# A nanobody against a DUF4397 domain

The nanobody covers a stretch of strand and the adjoining loops on a DUF4397 domain-containing protein from Flavobacteriaceae. All structures and effects on binding described here are computed, and none has been measured.

Target sequence: MKTKIMNKFINGFLIAASALALLSCDNNNIDPFGSAKLKVVNAAPNSGSQRFALANIPYISDLDFLDSSVSYLTVSSGNDLIAQYRDENDNDKYAEAKFNLDDDQNYTVYLTGESRDEAAVRLYQDNLSAPASGKAKIKFIHLSGGAPSSLTFSDDKGTVLTSNLERYNQSGYTEINAGSLTIQVNGAGQSQILATLESEEFTAGKIYTVYLIGSTSSTLSIHTITHN

Starting nanobody: QVQLVQSGGGLVQAGGSLRLSCAASVRDLKIDFGGWYRQAPGKQRELVADIDKDDKTNYADSGKGRFTISRDNAKNTVYLQMNRLKPEDTAVYYCHAFFDRKGSPAAWGQGTQVTVSS

Modelled complex:
């Protein structure tokens, strides 16, 4: 294979890095002196109860759909670490992916997809710096295969919270006043409301992720994670 | 809060046997999934064996055919029987468990030294 062909494909496939990780040999290059903080989420309908391991070390079990670790788990930092969900009923691998976790950083990992064949493991870095007094802060993640590729999240008064959020990306953080908020999602530039999170409470000083899942237009739903 | 208390281990000659025990210190939290890991100096912690709620076992290649994991639900205890020990089995052995509750973080025992002399 010629080096020129490999270089062109590498530059064009940032998203394909996840697919390449699935085809690579197992590595688990643990940093012996570092650690990261990891919150673990099962956002996969029909996945049953899941166990999670990183670099072959088990960290948490009995995660049903929409369950998450209560707090951040202290895990190894390092390169090419295999994050793995396993089905508790048969102890078979459900989904895995390789990630680099930097020392002293905070992450959340999600199991997504509505079936084992669609299942994917996705990792996002968190920023846990406190919001301004009287505020909460939120970010959004597009975890849906069935929604439009680009999204706008708004409240029910028409205030845009984030726009042009592309599939499988996360937004920046938005600070909001503490209190109840109804959040709606549309395809970018479209008026049809695709899903609604009704009257969700956002507490001052707290940090949240709001995410959209659903493999079809009829299974879309919005959910939240509290990070602190 | 919840602790796993290990017993067994020690010094043994090559070819000998040891049995490791791992018991939950709190009676009302039942072990749902149990396992044994080991760590030699300068090496990463590695799986030795695990056992699920249905007694399905899984063994790492290094101990397959020599090691047996089992559990006693009445005692809330997981065991590792190690036969035909080799010097390369020398390590600190850690048990781990998940308890029968939602979102249970892994519990770990304190570690037990196993030393196999040649």
């Amino acid at each position: 294979m010629k080096t020129k062909i490999m270089n062109k494909f590498i530059n064009g496939f940032l998203i394909a890095a996840s697919a390449l990780a699935l085809l690579s040999c197992d590595n688990n290059n643990i940093d012996p002196f570092g650690s990261a903080k990891l919150k673990v989420v099962n956002a996969a309908p029909n996945s049953g109860s899941q166990r999670f391991a990183l670099a072959n070390i088990p960290y948490i079990s009995d995660l049903d759909f929409l369950d998450s670790s209560v707090s951040y788990l202290t895990v190894s930092s390092g390169n090419d670490l295999i994050a793995q969900y396993r089905d508790e009923n048969d102890n078979d691998k459900y989904a895995e992916a390789k990630f680099n976790l930097d020392d002293d950083q905070n992450y959340t990992v999600y199991l997504t997809g509505e079936s084992r064949d669609e299942a994917a493991v996705r990792l996002y870095q968190d920023n846990l710096s406190a919001p301004a007094s009287g505020k909460a802060k939120i970010k959004f993640i597009h975890l849906s295969g069935g929604a439009p590729s680009s999204l706008t999240f708004s409240d029910d008064k028409g205030t845009v919270l984030t726009s042009n959020l592309e599939r499988y990306n996360q937004s920046g953080y938005t600070e909001i006043n503490a209190g109840s908020l109804t959040i709606q999602v549309n395809g970018a530039g479209q008026s049809q409301i695709l899903a609604t999170l009704e009257s969700e409470e956002f507490t001052a000083g707290k940090i949240y992720t709001v995410y959209l899942i659903g493999s079809t237009s009829s299974t879309l739903s919005i959910h939240t994670i509290t990070h602190n | 809060q919840v602790q796993l208390v290990q017993s067994g281990g020690g010094l043994v000659q090559a070819g000998g046997s040891l049995r490791l025990s791992c018991a939950a210190s709190v009676r009302d939290l039942k072990i749902d999934f149990g396992g044994w890991y080991r760590q030699a100096p300068g090496k990463q912690r590695e799986l030795v064996a695990d056992i699920d709620k249905d007694d399905k076992t899984n063994y790492a290649d290094s101990g397959k055919g020599r090691f047996t994991i089992s559990r006693d639900n009445a005692k809330n205890t997981v065991y590792l029987q190690m036969n035909r020990l080799k010097p390369e089995d020398t390590a600190v052995y850690y048990c781990h468990a998940f308890f029968d509750r939602k979102g249970s973080p892994a519990a770990w025992g304190q570690g037990t030294q196993v030393t196999v002399s040649s």

Residues are numbered sequentially along each chain, without an antibody numbering scheme. The target's strand residues I57 to L63 form the middle of the site, with R51 alongside and acidic loops carrying D64, D67, E88 and D90 at the edges. The binder lays CDR3 along the strand and also touches the target through CDR1 and its framework. Each trial changes the current lead, initially the starting nanobody, and is judged against it.

Trial 1. F98M/K102N, both in CDR3, is predicted to be strongly deleterious. In the lead, binder F98 rests against target R51 and P58 through S61, while binder K102 forms salt bridges with target D64 and D67. The variant has no reliably modelled pose. Giving up both a broad aromatic ring and a complementary charge is a plausible cause, though their shares cannot be separated.

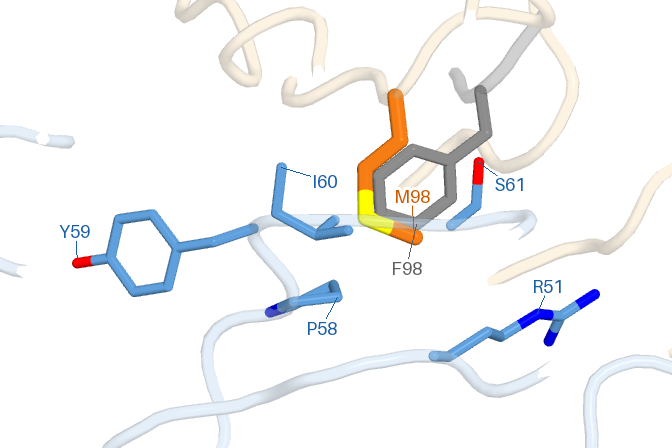
F98M near target R51 and P58 through S61, with the old side chain in gray, the new one in orange and target residues in blue. Each close-up shows one of several predicted models, with close polar atoms joined by dashes; the text follows the consensus of the predictions, so the two can differ.

Trial 2. K56R/G103K/S104A is predicted to be beneficial. In CDR2, lysine 56 only grazes the target, whereas arginine donates a hydrogen bond to the backbone of target N89 and lies against D90 and N91. In CDR3, K103 keeps the glycine's backbone hydrogen bonds to target S61 and D62 and adds contact with L63 and D67, while A104 preserves the backbone bond to S61. Binder D52 also comes to rest on target N91. Both new basic side chains seem well suited to these acidic loops, but neither is tested alone here. All three changes enter the lead.

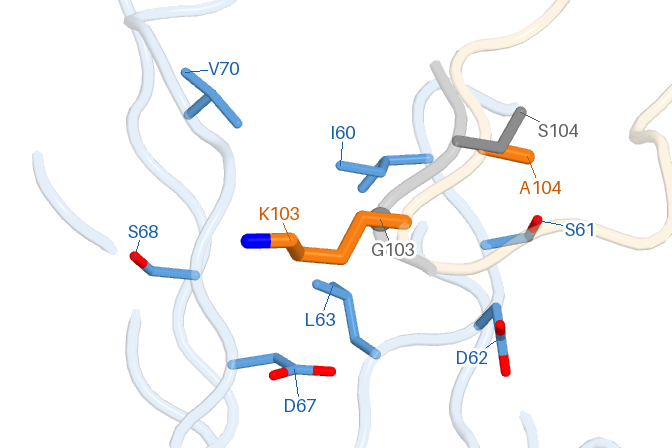
G103K/S104A beside target I60 through L63, D67, S68 and V70.

Trial 3. The prediction for A104S/P105I in CDR3 is beneficial. Serine returns to position 104 with the same backbone bond to target S61. Where proline hardly reaches target Y59, isoleucine settles against target I60 and L73. This added hydrophobic contact is the likelier source of the gain, although the reversion may contribute. The lead now carries K56R, G103K and P105I.

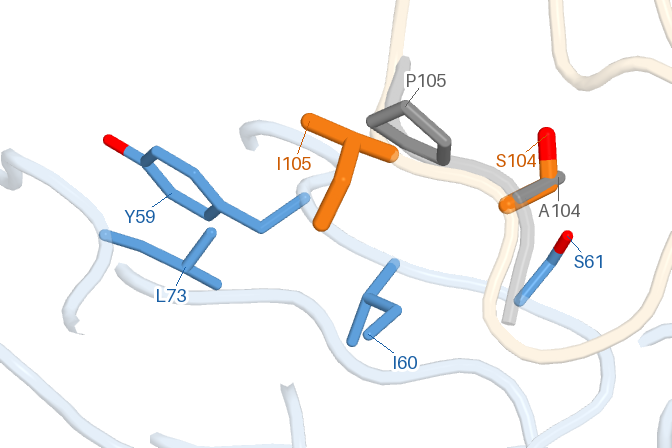
A104S/P105I with target Y59, I60, S61 and L73.

Trial 4. F33Q/H96M/F98S is predicted to be deleterious, so the lead stands. Glutamine 33 in CDR1 still touches target R51, and methionine 96 in CDR3 still touches target P58. The conspicuous difference is at binder position 98, where serine only brushes target S61 and leaves the rest of the phenylalanine's footprint uncovered. Binder D100 also ends up near the like-charged target D62. The lost ring probably matters most, but it is not isolated.

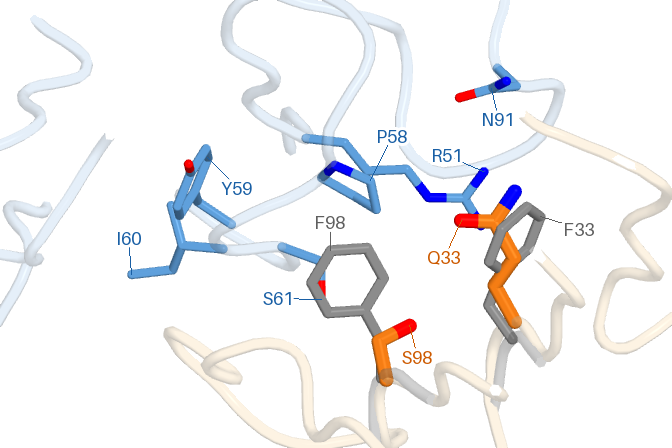
F98S and F33Q with target R51, P58 through S61 and N91.

Trial 5. A strongly deleterious effect is predicted for R56M/I105K, which is set aside. Methionine cannot supply the arginine's hydrogen bond to target N89, and lysine abandons the isoleucine's contact with target I60 and L73. Neither new residue holds a consistent contact, and binder K102 loses its backbone bond to target D62. A positive charge seems a poor substitute at a hydrophobic spot, even with acidic loops nearby.

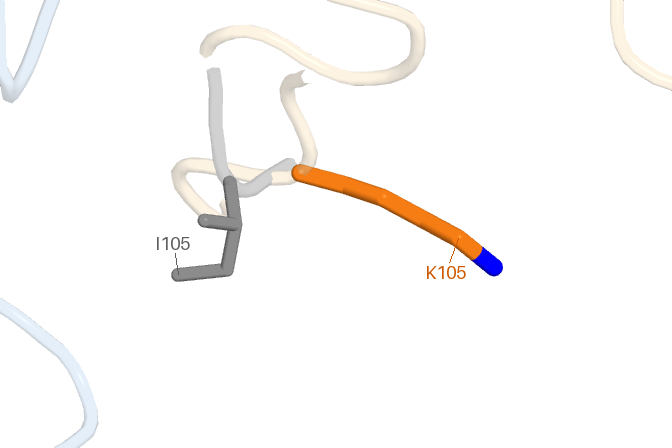
I105K, with the earlier binder superimposed on the variant's pose.

Trial 6. R56K/H96L/K102D is predicted to be deleterious and is not kept. Leucine 96 maintains contact with target P58, but lysine 56 fails to replace the arginine's bond to target N89. Aspartate 102 exchanges a salt bridge with target D64 for a position close to three negative charges, target D62, D64 and D67. Binder K103 also loses its backbone bond to target S61, consistent with repulsion disturbing CDR3.

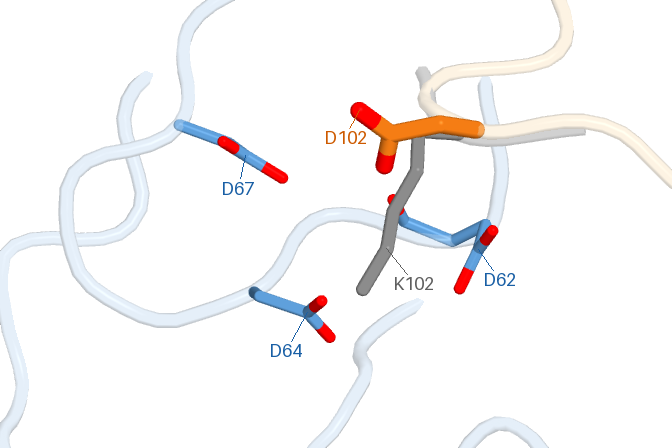
K102D facing target D62, D64 and D67.

Trial 7. For F33M/D52E, the predicted effect is strongly deleterious. Methionine 33 stays against target R51. In CDR2, where aspartate 52 has no persistent contact in the current lead, the longer glutamate forms a salt bridge with target R51 but also approaches the like-charged E88. The binder shifts, gaining another bridge to R51 through its D50, while framework Y37 and Q44 lose their contacts with target I57 and I30, respectively. New salt bridges apparently do not make up for the altered fit, and the lead is unchanged.

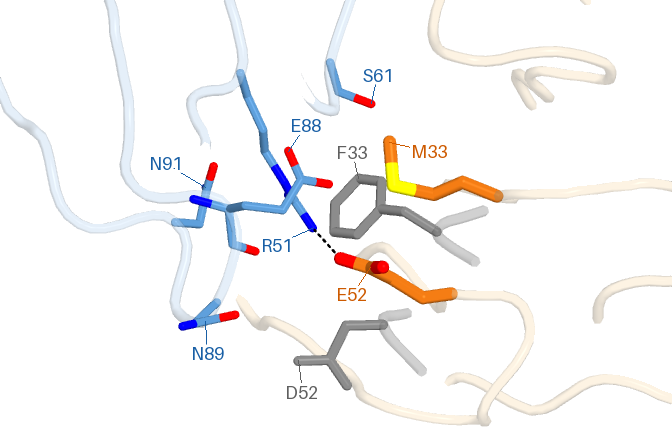
F33M/D52E among target R51, S61, E88, N89 and N91.

Trial 8. D32N/R56S/F98S is predicted to be strongly deleterious and is dropped. Asparagine removes a negative charge from CDR1 near target E88, which ought to be harmless or helpful. The two serines, however, replace the arginine that reaches target N89 and the ring that covers the central strand. No dependable pose emerges, so blaming those two losses is an inference from the lead's contacts.

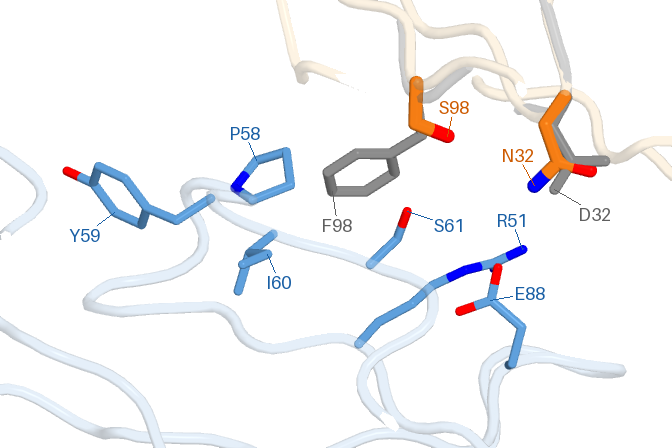
F98S and D32N with target R51, P58 through S61 and E88, the variant overlaid on the earlier pose.

Trial 9. S104F alone is predicted to be strongly deleterious, leaving the lead in place. Both serine and alanine at this CDR3 position allow a backbone hydrogen bond to target S61, but with phenylalanine the complex cannot be modelled with confidence. The close approach of the two backbones may leave room only for a small side chain.

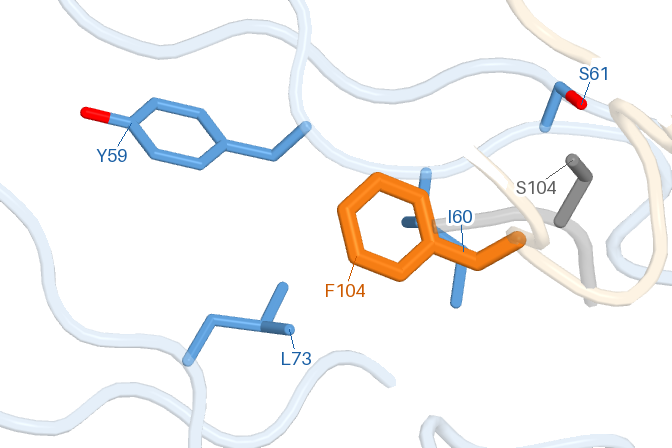
S104F near target Y59, I60, S61 and L73, the variant overlaid on the earlier pose.

Trial 10. The single change R56Q is predicted to be deleterious. Glutamine can donate hydrogen bonds, yet it loses the one to the backbone of target N89 and finds no lasting replacement. Being shorter and uncharged, it probably lacks both the reach of arginine and its attraction to this acidic loop. The lead keeps R56.

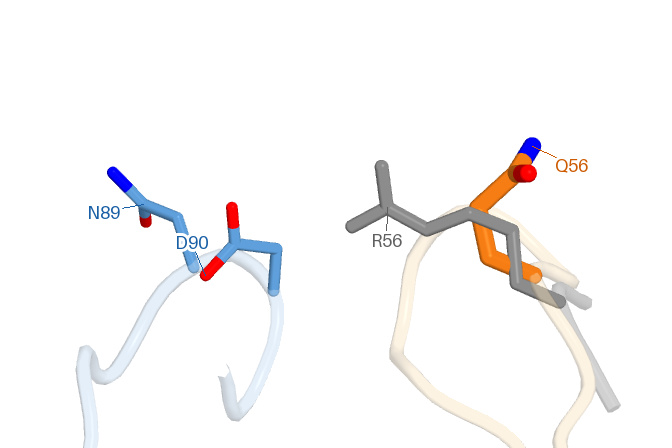
R56Q beside target N89 and D90.

Trial 11. R56Y/F98M comes out as strongly deleterious in the prediction and is discarded. Tyrosine 56 makes no stable contact in place of the bond to target N89. Methionine 98 retains target P58, Y59 and I60 but no longer spans to R51 and S61. Binder K103 gains a hydrogen bond to the backbone of target S68, while framework Y37 and W108 both lose contact with target P58, and Y37 with I57 too. The disturbance thus extends beyond the changed residues.

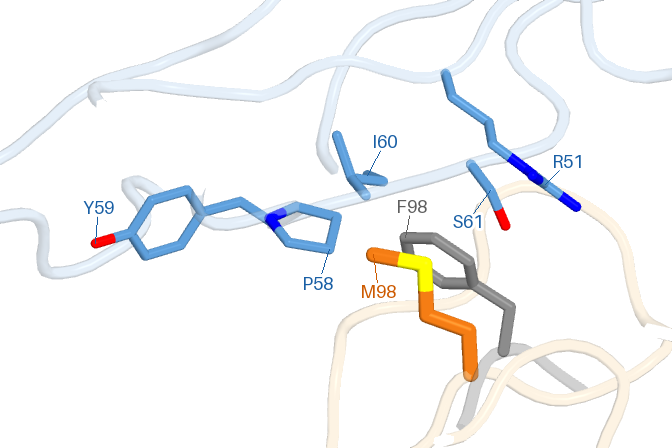
F98M with target R51 and P58 through S61.

Trial 12. F33L/F98P/A106P is predicted to be strongly deleterious, and the lead stays. The changes remove the aromatic rings that meet target R51 and put two prolines into CDR3. In the lead, binder A106 pairs with the backbone of target Y59, and proline has no amide hydrogen to offer such a pairing. Any of these changes could matter, and the pose is too uncertain to tell which.

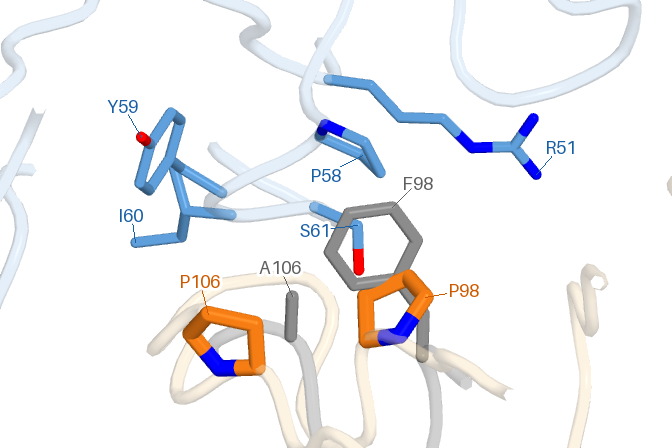
F98P and A106P with target R51 and P58 through S61, the variant overlaid on the earlier pose.

Trial 13. On its own, R56Y is predicted to be strongly deleterious and is not adopted. The arginine that bonds to target N89 gives way to a rigid, neutral ring, and no trustworthy pose results. Tyrosine fares worse than glutamine, perhaps because it adds an awkward shape to the loss of charge. The outcome of trial 11 therefore cannot be pinned on F98M.

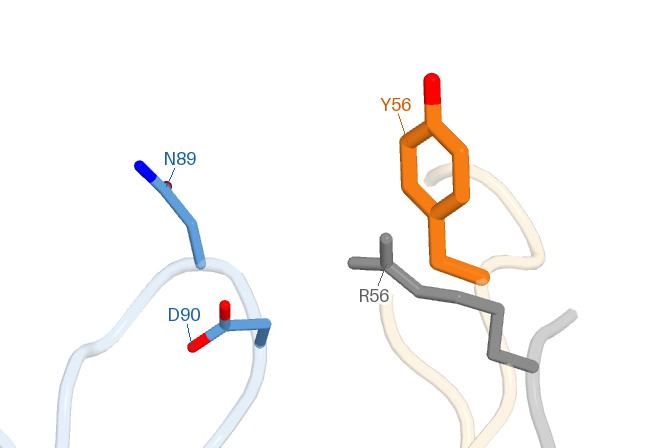
R56Y beside target N89 and D90, in close-up.

Trial 14. D32K, in CDR1, is predicted to be beneficial. The aspartate sits close to the like-charged target E88, whereas lysine forms a salt bridge with it. Binder K103 also gains a hydrogen bond to the backbone of target S68. The gain belongs to this one change, most plausibly because it turns repulsion into attraction, and K32 joins the lead.

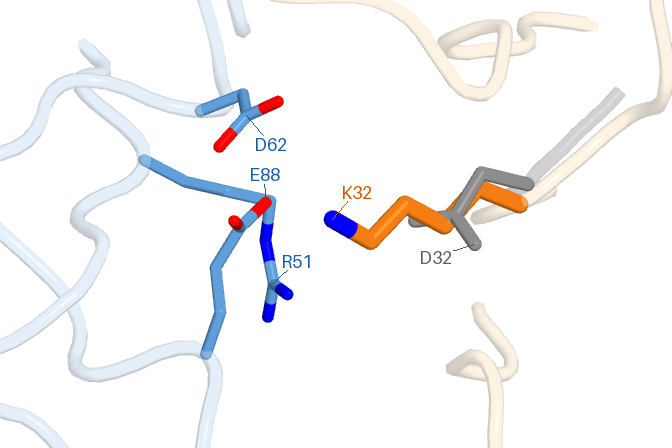
D32K with target R51, D62 and E88.

The best design is this last lead, D32K/K56R/G103K/P105I. It is predicted to bind far better than the starting nanobody, with a confidently modelled interface.

Final nanobody: QVQLVQSGGGLVQAGGSLRLSCAASVRDLKIKFGGWYRQAPGKQRELVADIDKDDRTNYADSGKGRFTISRDNAKNTVYLQMNRLKPEDTAVYYCHAFFDRKKSIAAWGQGTQVTVSS

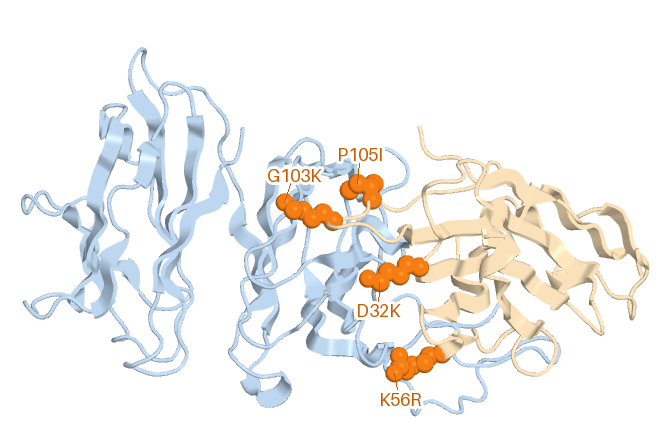
The whole final complex, with the target in pale blue, the binder in pale orange and side chains that differ from the start as orange spheres.

The predictions favor a binder whose CDR3 backbone, at positions 102 to 104 and 106, hydrogen bonds to target Y59, S61 and D62, with a small side chain at 104. They favor phenylalanine at binder position 98 across target R51 and the strand, and isoleucine at 105 against target I60, though both are tested only alongside other changes. Binder F33 rests on target R51, and binder Y37, R45, H96 and W108 cover target I57 and P58.

At the edges, the predictions favor positive charge: lysine at binder position 32 for target E88, lysines at 102 and 103 for the loop bearing target D64 and D67, and specifically arginine at 56 for the backbone of target N89. They disfavor acidic residues facing those loops, bulk at 104 and replacement of R56, and, less certainly, lysine at 105, proline at 98 or 106 and any smaller stand-in for F98.